Substitutions in a nanobody against an Arm DNA-binding domain-containing protein

The target is an Arm DNA-binding domain-containing protein from Pseudomonadota, possibly a single domain of it.

Target sequence: MSLTDTALKALKPKDASYIVSDDRGLYIEVLPSGSIVWRYRYRLDGKREKLTLGKYPALTLKNARLKRDEAAHLVALGQSPAQKKQQEKVAGAEDATVADVQTRGDTWYE

Starting nanobody, numbered sequentially along the chain: QVQLQESGGGLVQAGGSLRLSCAASGRTFSIDSMGWFRQAPGKEREFVATIWLGDGYPYYTDSVKGRFTISRDNAKNTVYLQMNSLKPDDTAVYYCAAEKYFPDDDGSYDGYDYWGQGTQVTVSS

The two are predicted to dock like this:
């Protein structure tokens, strides 16, 4: 296992986003803002997909791994966890604001 | 900028083995994955294998599973494709390719940002 709770507590933001991998596609991204985001990377039908699982520390290492395994099960069945999450978000937007889903074009990754 | 340099191609008899290498240089900290595509004469370029540089998790097209192994050496910024049990159908120009990390939210991402020049692999019967 690549990550530990001790390593997570020691993370500091840098001028650009960086990642620290766990295992089997799970990783964190540390944003310049200091936000630490759990993500899962996988391929489905030849395309790379990415799924945001939640933010550390609210989503713990243990629970992030459980969510990664749940998403991986969908991928094994040929289903896109990212598309499923997006479809659920659109359905929920009929009753609420969509402030937590924004298009963002930033120059940081260029 | 990222530059990709392939090596290891050549001529081999059916049943033989080759190991391709791809060394990345430049702004390599921004690279999310590296992998291999191939293009045989008269055919479209096809995905062969890719590896997540962060944890080494590999993906393969079905026709190469069990025969090809992708691996990485992060200290050298290099990925390898070990090709065993080669068949004439594996004859192609093999291209190294790399994907940048994108900080955007969830989604599907197509396209590779950086490409090598290609190396010829020829498998004679």
């Amino acid at each position: 296992m690549s990550l530990t709770d001790t390593a997570l507590k020691a993370l500091k933001p840098k001028d650009a986003s960086y990642i620290v991998s766990d295992d089997r596609g799970l990783y964190i991204e540390v944003l310049p803002s200091g936000s630490i985001v759990w993500r899962y990377r996988y391929r489905l039908d030849g395309k790379r997909e990415k799924l945001t699982l939640g933010k550390y520390p609210a989503l713990t290492l243990k629970n992030a791994r459980l969510k990664r395994d749940e998403a991986a099960h969908l991928v094994a069945l040929g289903q896109s966890p990212a598309q499923k999450k997006q479809q659920e978000k659109v359905a929920g937007a009929e009753d609420a604001t969509v402030a937590d889903v924004q298009t963002r074009g930033d120059t940081w990754y260029e | 900028q990222v530059q990709l340099q392939e090596s290891g191609g050549g001529l081999v008899q059916a049943g033989g083995s080759l190991r391709l290498s791809c060394a990345a240089s430049g702004r390599t900290f921004s690279i999310d994955s590296m992998g291999w595509f191939r293009q045989a004469p008269g055919k479209e370029r096809e995905f062969v294998a890719t590896i997540w540089l962060g944890d080494g998790y590999p993906y393969y097209t079905d026709s190469v599973k069990g025969r090809f192994t992708i691996s990485r050496d992060n200290a050298k910024n290099t990925v390898y494709l070990q090709m065993n049990s080669l068949k004439p159908d594996d004859t192609a120009v093999y291209y190294c390719a790399a994907e940048k990390y994108f900080p955007d939210d969830d989604g599907s991402y197509d396209g590779y940002d950086y490409w090598g020049q290609g190396t010829q692999v020829t498998v004679s019967s």

All structures and changes in binding described here are computational predictions, with no measurement to confirm them.

The first variant combines Y101→M and G107→E in the binder's CDR3. Y101 packs against target I19, Y27 and E29 and hydrogen-bonds to E29 and R39, while G107 makes a backbone hydrogen bond with target K50. In the predictions, this pair looks like a step backward, and the starting design remains the parent sequence, the one on which further substitutions are made. No reliable bound arrangement emerges. Methionine lacks tyrosine's ring and hydroxyl, and glutamate restricts a flexible glycine backbone, so either could be responsible.

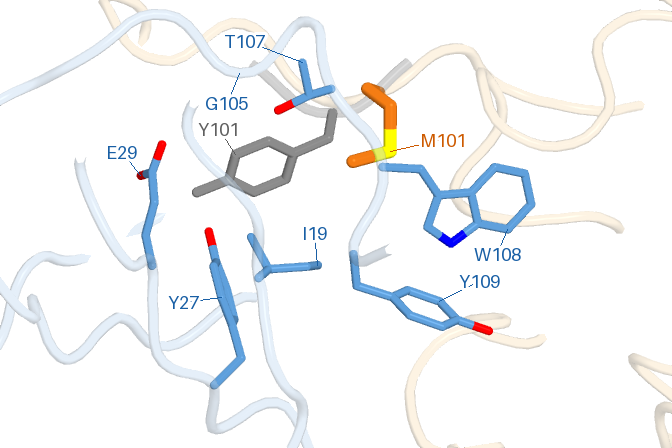
Y101→M with target I19, Y27 and E29, showing the old side chain in gray, the new one in orange and target residues in blue. The close-ups each come from a single predicted structure, whose polar contacts are dashed; the text goes by what most predictions agree on, which may be fewer bonds.

Y112→M replaces a CDR3 tyrosine that hydrogen-bonds to target R43. Relative to the parent sequence, it strengthens the predicted association and is carried forward. M112 only grazes R43, but binder T50 now hydrogen-bonds to that arginine, and binder D32 packs against target R41. Removing the ring may let R43 settle against a different partner, which would explain how giving up a hydrogen bond can help.

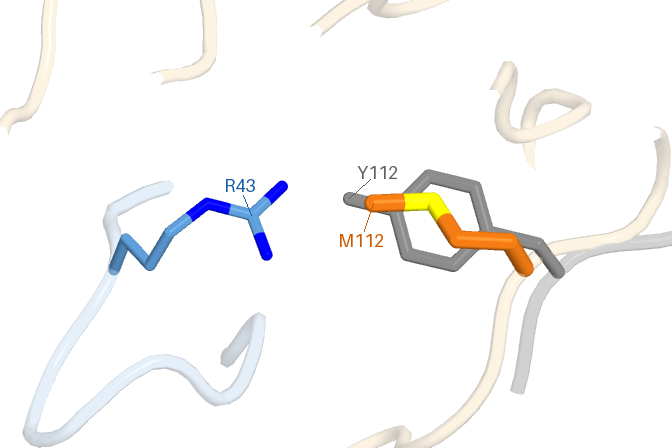
Y112→M beside target R43.

G54→P alters a CDR2 glycine that lightly brushes target S21 and R41. It is predicted to weaken binding greatly and is discarded. The complex cannot be modelled with confidence. Proline restricts the backbone and removes its amide hydrogen, which may distort the loop even though the glycine itself touches little.

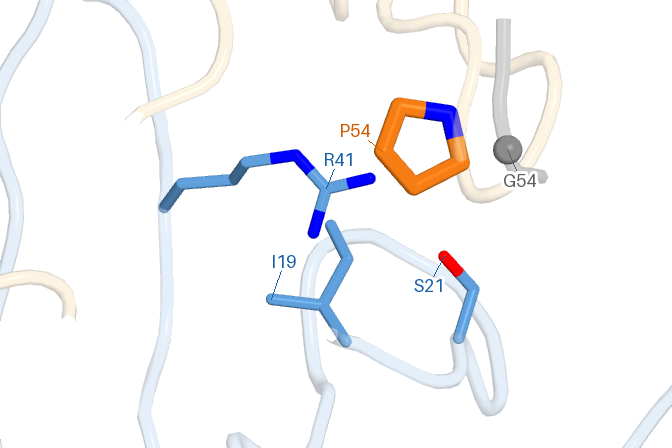
G54→P overlaid on the parent's pose, with target I19, S21 and R41.

T50→S in CDR2 is paired with D106→H in CDR3. Binder T50 packs and hydrogen-bonds against target R43. Binder D106 lies against target K50, L51 and T52, hydrogen-bonds to the side chain and backbone of T52, and forms a salt bridge with K85. All told, the variant is expected to bind much more weakly and is dropped. It has no dependable pose. Serine keeps threonine's hydroxyl whereas histidine loses aspartate's charge, making the latter the likelier cause, though the pair cannot establish that.

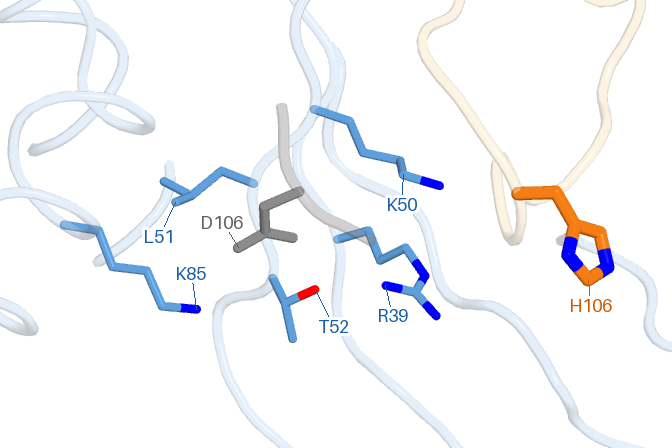
D106→H from the double variant, overlaid on the parent's pose with target K50, T52 and K85.

D106→H is next made alone, replacing the same partner of target T52 and K85. The prediction is a large step backward, and the parent sequence stays. Again no clear pose forms, so this substitution is enough to do the damage without T50→S. A compact carboxylate probably suits this lysine-flanked spot better than a bulkier, mostly neutral ring.

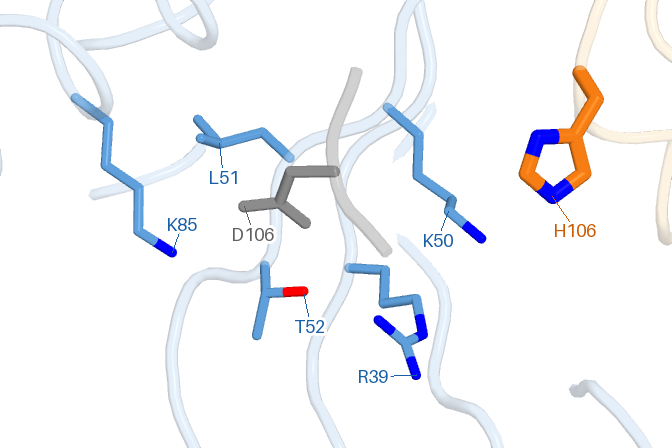
D106→H overlaid on the parent's pose, with target K50, T52 and K85.

T50→D, G54→Q and Y57→K in CDR2 come together with P103→Y in CDR3. Binder T50 contacts target R43 and Y57 packs on target R24. G54 sits loosely by target S21 and R41, and P103 by E29, R39 and K50. Compared with the parent sequence, the computed association is far weaker, and the set is dropped. Its placement is uncertain. Lysine beside R24 could be repelled, and the larger residues at 54 and 103 may not fit, but the effects cannot be separated.

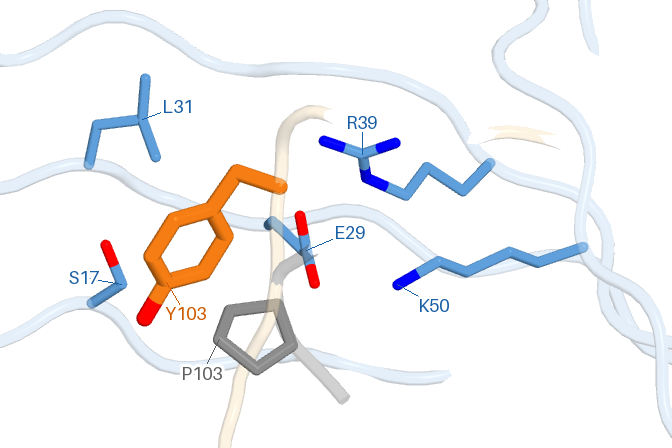
P103→Y with target E29, R39 and K50.

T50→L and Y59→I change two binder residues around target R43: T50 hydrogen-bonds to it, and Y59 packs against it and target Y42. The pair is predicted to weaken binding sharply and is not kept. No trustworthy pose results. Aliphatic side chains offer arginine neither a hydroxyl nor an aromatic face, and either loss may matter.

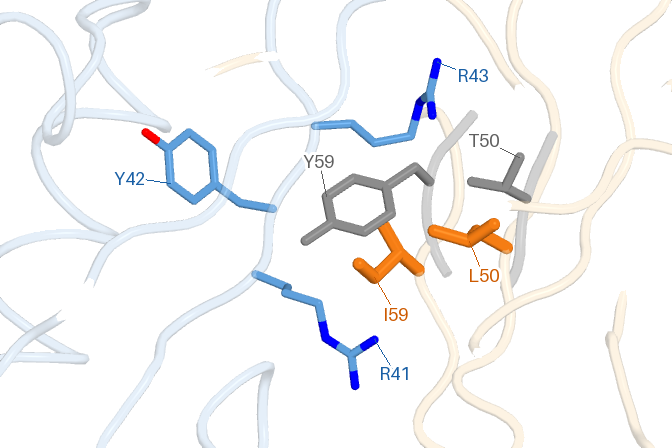
T50→L and Y59→I with target R41, Y42 and R43.

G54→S is combined with S108→A in CDR3. Binder G54 has only slight contact with target S21 and R41, and S108 rests on target E49. Overall, this variant is predicted to bind more strongly and becomes the parent sequence. S54 hydrogen-bonds to both S21 and R41, while A108 keeps the packing on E49. The small hydroxyl appears to reach polar partners that glycine leaves unused, although the pair does not prove which substitution helps.

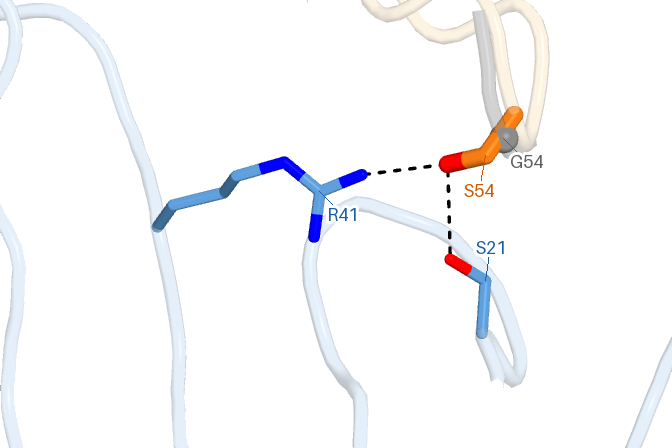
G54→S with target S21 and R41.

Y101→E, D106→Y, A108→G and Y109→G all fall in CDR3. Binder Y101 contacts target I19, Y27 and E29, and D106 holds target T52 and K85. A108 packs on target E49, and binder Y109 pairs its backbone with target R48. As modelled, the set looks like a major setback and is discarded. It yields no reliable complex. Plausible causes include an acid beside E29, the lost salt bridge to K85 and a loop loosened by two new glycines.

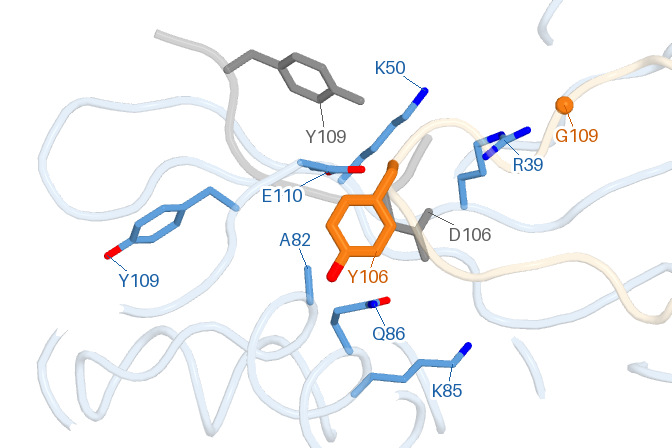
Binder D106→Y and Y109→G with target R39, K50 and K85.

S54→G reverts the binder serine that hydrogen-bonds to target S21 and R41, leaving A108 in place. Against the parent sequence, it weakens the predicted association, so serine stays. Glycine again makes only glancing contact with both residues. This reversion isolates a benefit from S54, most likely through its hydrogen bonds.

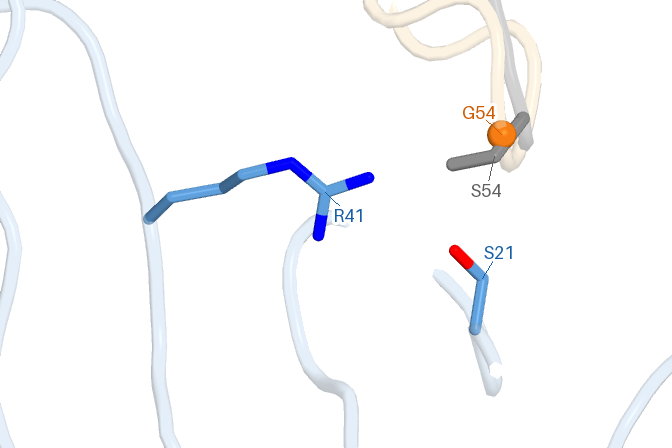
S54→G with target S21 and R41.

D106→H now accompanies Y109→R. Binder D106 engages target K50, L51, T52 and K85, and binder Y109 bonds backbone to backbone with target R48. The pair is predicted to weaken binding and is dropped. H106 ends up brushing the target's terminal W108, Y109 and E110, and binder D104 and G107 lose their backbone hydrogen bonds with target K50. R109 keeps the bond to R48 but brings a like charge close to it. The loop seems to slip once D106 no longer anchors it.

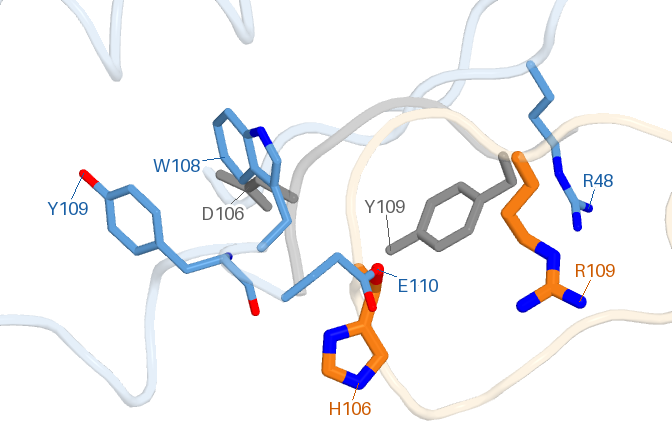
D106→H and Y109→R, with the old binder overlaid on the new pose, near target R48, W108, Y109 and E110.

Y109→R alone changes only the binder residue paired with the backbone of target R48. All told, its predicted binding is about the same, and the parent sequence is retained. The backbone bond survives despite the neighboring positive charges, presumably because it does not require a tyrosine side chain. This points to D106→H as the liability in the previous pair.

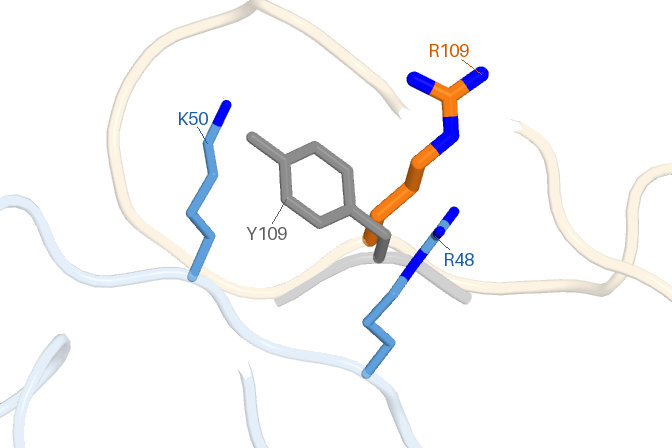
Binder Y109→R with target R48 and K50.

D55→Q replaces a CDR2 aspartate that hydrogen-bonds to the backbone of target R24 and G25 while lying against the similarly charged D23. It looks like a large step backward in the predictions and is not kept. No convincing pose remains. Removing the repulsion might seem attractive, but the short carboxylate probably fits those backbone groups in a way that the longer, neutral glutamine cannot.

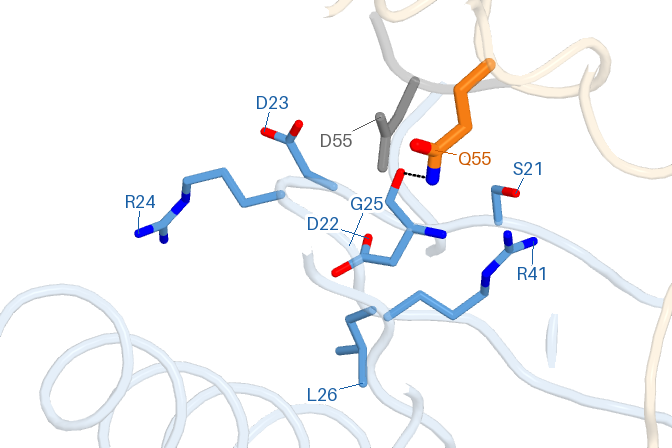
D55→Q with target D23, R24 and G25.

T50→S, K100→R, F102→H and Y109→R are made together. Binder T50 packs and hydrogen-bonds against target R43. The other three make backbone hydrogen bonds, K100 and Y109 with target R48 and F102 with target K50. Relative to the parent sequence, the predicted association is much stronger, and all four are carried forward.

S50 and H102 preserve the old contacts, R109 adds packing on R48, and R100 has no lasting contact with the target. Elsewhere, binder D105 gains a salt bridge to R48 and takes over from D104 in hydrogen-bonding to K50. Binder D32 loses its salt bridge to R48, E99 loses its packing there, and D106 now only grazes K50. A shift of CDR3 that brings D105 into play may explain the gain, but no single substitution can be credited, and Y109→R alone made little difference.

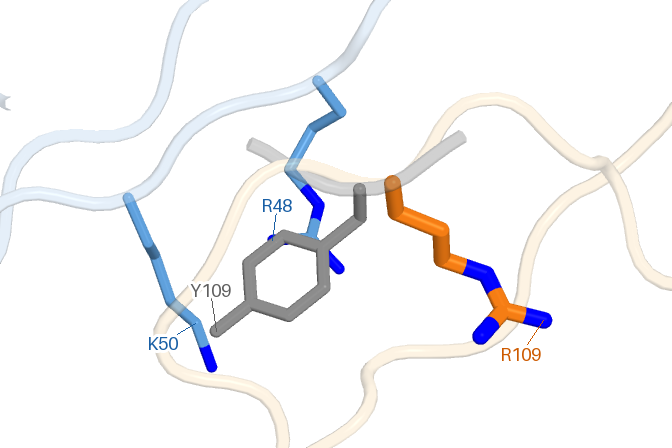
Binder Y109→R from the four-substitution variant, with target R48 and K50.

W52→F in CDR2 is paired with E99→H in CDR3. Binder W52 packs against target R41, Y42 and R48, and E99 forms salt bridges with R43 and R48. The pair is predicted to weaken binding severely and is dropped. The binder cannot be placed confidently. A smaller ring would cover less of the arginines and histidine would give up the negative charge, so both are suspects.

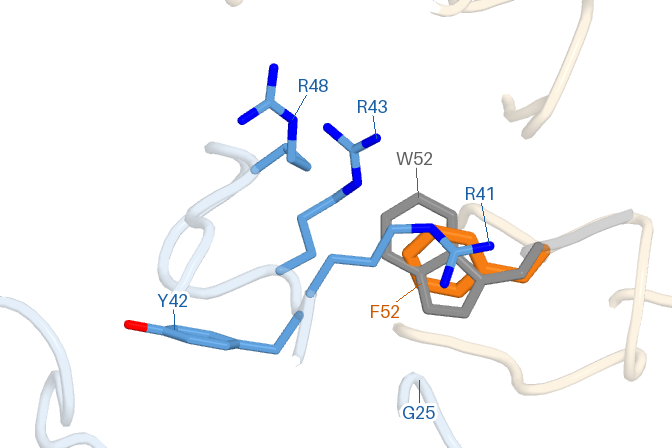
W52→F overlaid on the parent's pose, with target R41, Y42 and R48.

W52→Y, Y59→P, E99→R and Y101→S span two loops. Binder W52 and Y59 together cover target R41, Y42, R43 and R48. E99 pairs with R43 and R48, and Y101 contacts target I19, Y27 and E29. On balance, the variant is expected to bind far more weakly and is discarded. It has no credible pose. Shrinking or removing aromatic rings while reversing a charge between arginines offers several possible explanations.

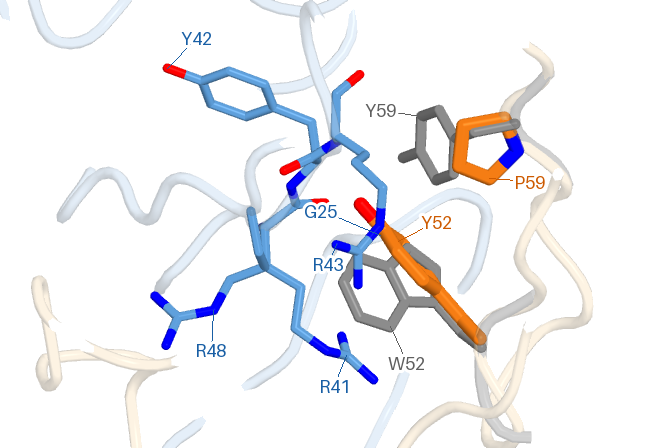
W52→Y and Y59→P overlaid on the parent's pose, with target R41, Y42, R43 and R48.

Y57→K and Y59→H are combined with P103→F and D106→Y. Binder Y57 packs on target R24, and Y59 on Y42 and R43. P103 lightly touches target S17, E29 and K50, and D106 just reaches K50. The computed result is a steep decline, so the parent sequence stands. No settled pose appears. Lost tyrosine packing could account for this, as could new bulk in CDR3.

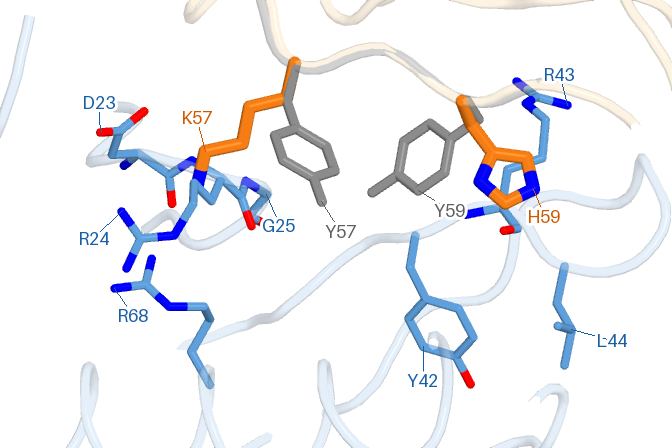
Y57→K and Y59→H overlaid on the parent's pose, with target R24, Y42 and R43.

S54→P and Y59→L replace the binder's hydrogen-bond partner for target S21 and R41 and its ring against target Y42 and R43. Compared with the parent sequence, the predicted association is much weaker, and neither is kept. The pose is unreliable. Proline at 54 was already harmful alone in an earlier parent, so this result says little about leucine at 59.

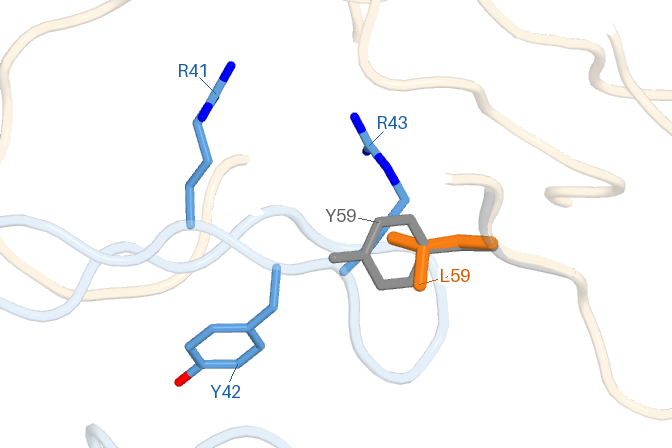
Y59→L overlaid on the parent's pose, with target R41, Y42 and R43.

D55→Q is paired with Y57→R. Binder D55 hydrogen-bonds to the backbone of target R24 and G25, and Y57 packs on R24. The pair is predicted to weaken binding greatly and is dropped. No confident complex forms. Arginine may be repelled by R24, but D55→Q was sufficient for such a loss earlier.

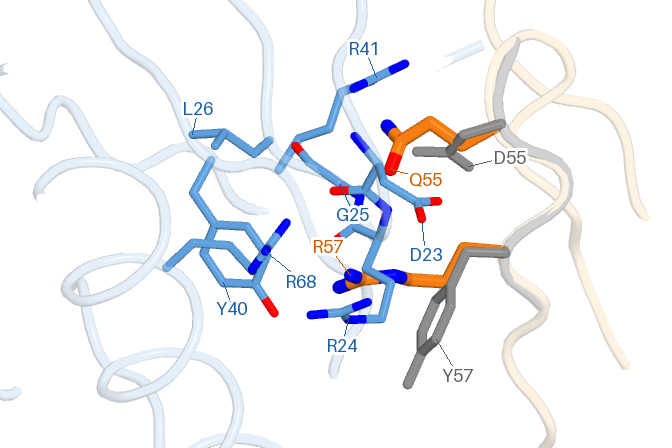
D55→Q and Y57→R overlaid on the parent's pose, with target D23, R24 and G25.

The best design carries T50→S, G54→S, K100→R, F102→H, S108→A, Y109→R and Y112→M. Its interface is modelled confidently, and it is predicted to bind far more strongly than the starting nanobody.

Final sequence: QVQLQESGGGLVQAGGSLRLSCAASGRTFSIDSMGWFRQAPGKEREFVASIWLSDGYPYYTDSVKGRFTISRDNAKNTVYLQMNSLKPDDTAVYYCAAERYHPDDDGARDGMDYWGQGTQVTVSS

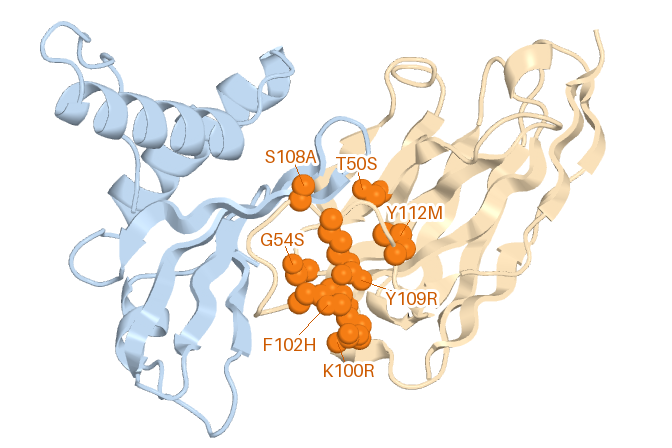
The final complex, with the target in pale blue, the binder in pale orange and side chains that differ from the start as orange spheres.

The predictions favor a binder that meets the target's basic strand residues with acids and aromatic rings. Binder D32 pairs with target R41, E99 with R43 and R48, and D105 with R48. Binder W52 and Y59 cover the stretch from R41 to R43, Y57 rests on R24, and Y101 meets I19, Y27 and E29. These four rings were changed only alongside other substitutions, so their individual importance is inferred.

Small polar side chains are favored in CDR2: serine at 54 for target S21 and R41, aspartate at 55 for the backbone of R24 and G25, and serine or threonine at 50 for R43. Methionine is preferred to tyrosine at 112. CDR3 binds target R48 and K50 largely through backbone hydrogen bonds, and it accommodates histidine at 102 and arginine at 109.

The predictions argue most directly against proline or a return to glycine at 54, glutamine at 55 and histidine at 106, although the last was tested only before the CDR3 contacts shifted. They also disfavor combinations that strip the contacting rings or remove the acid at 99.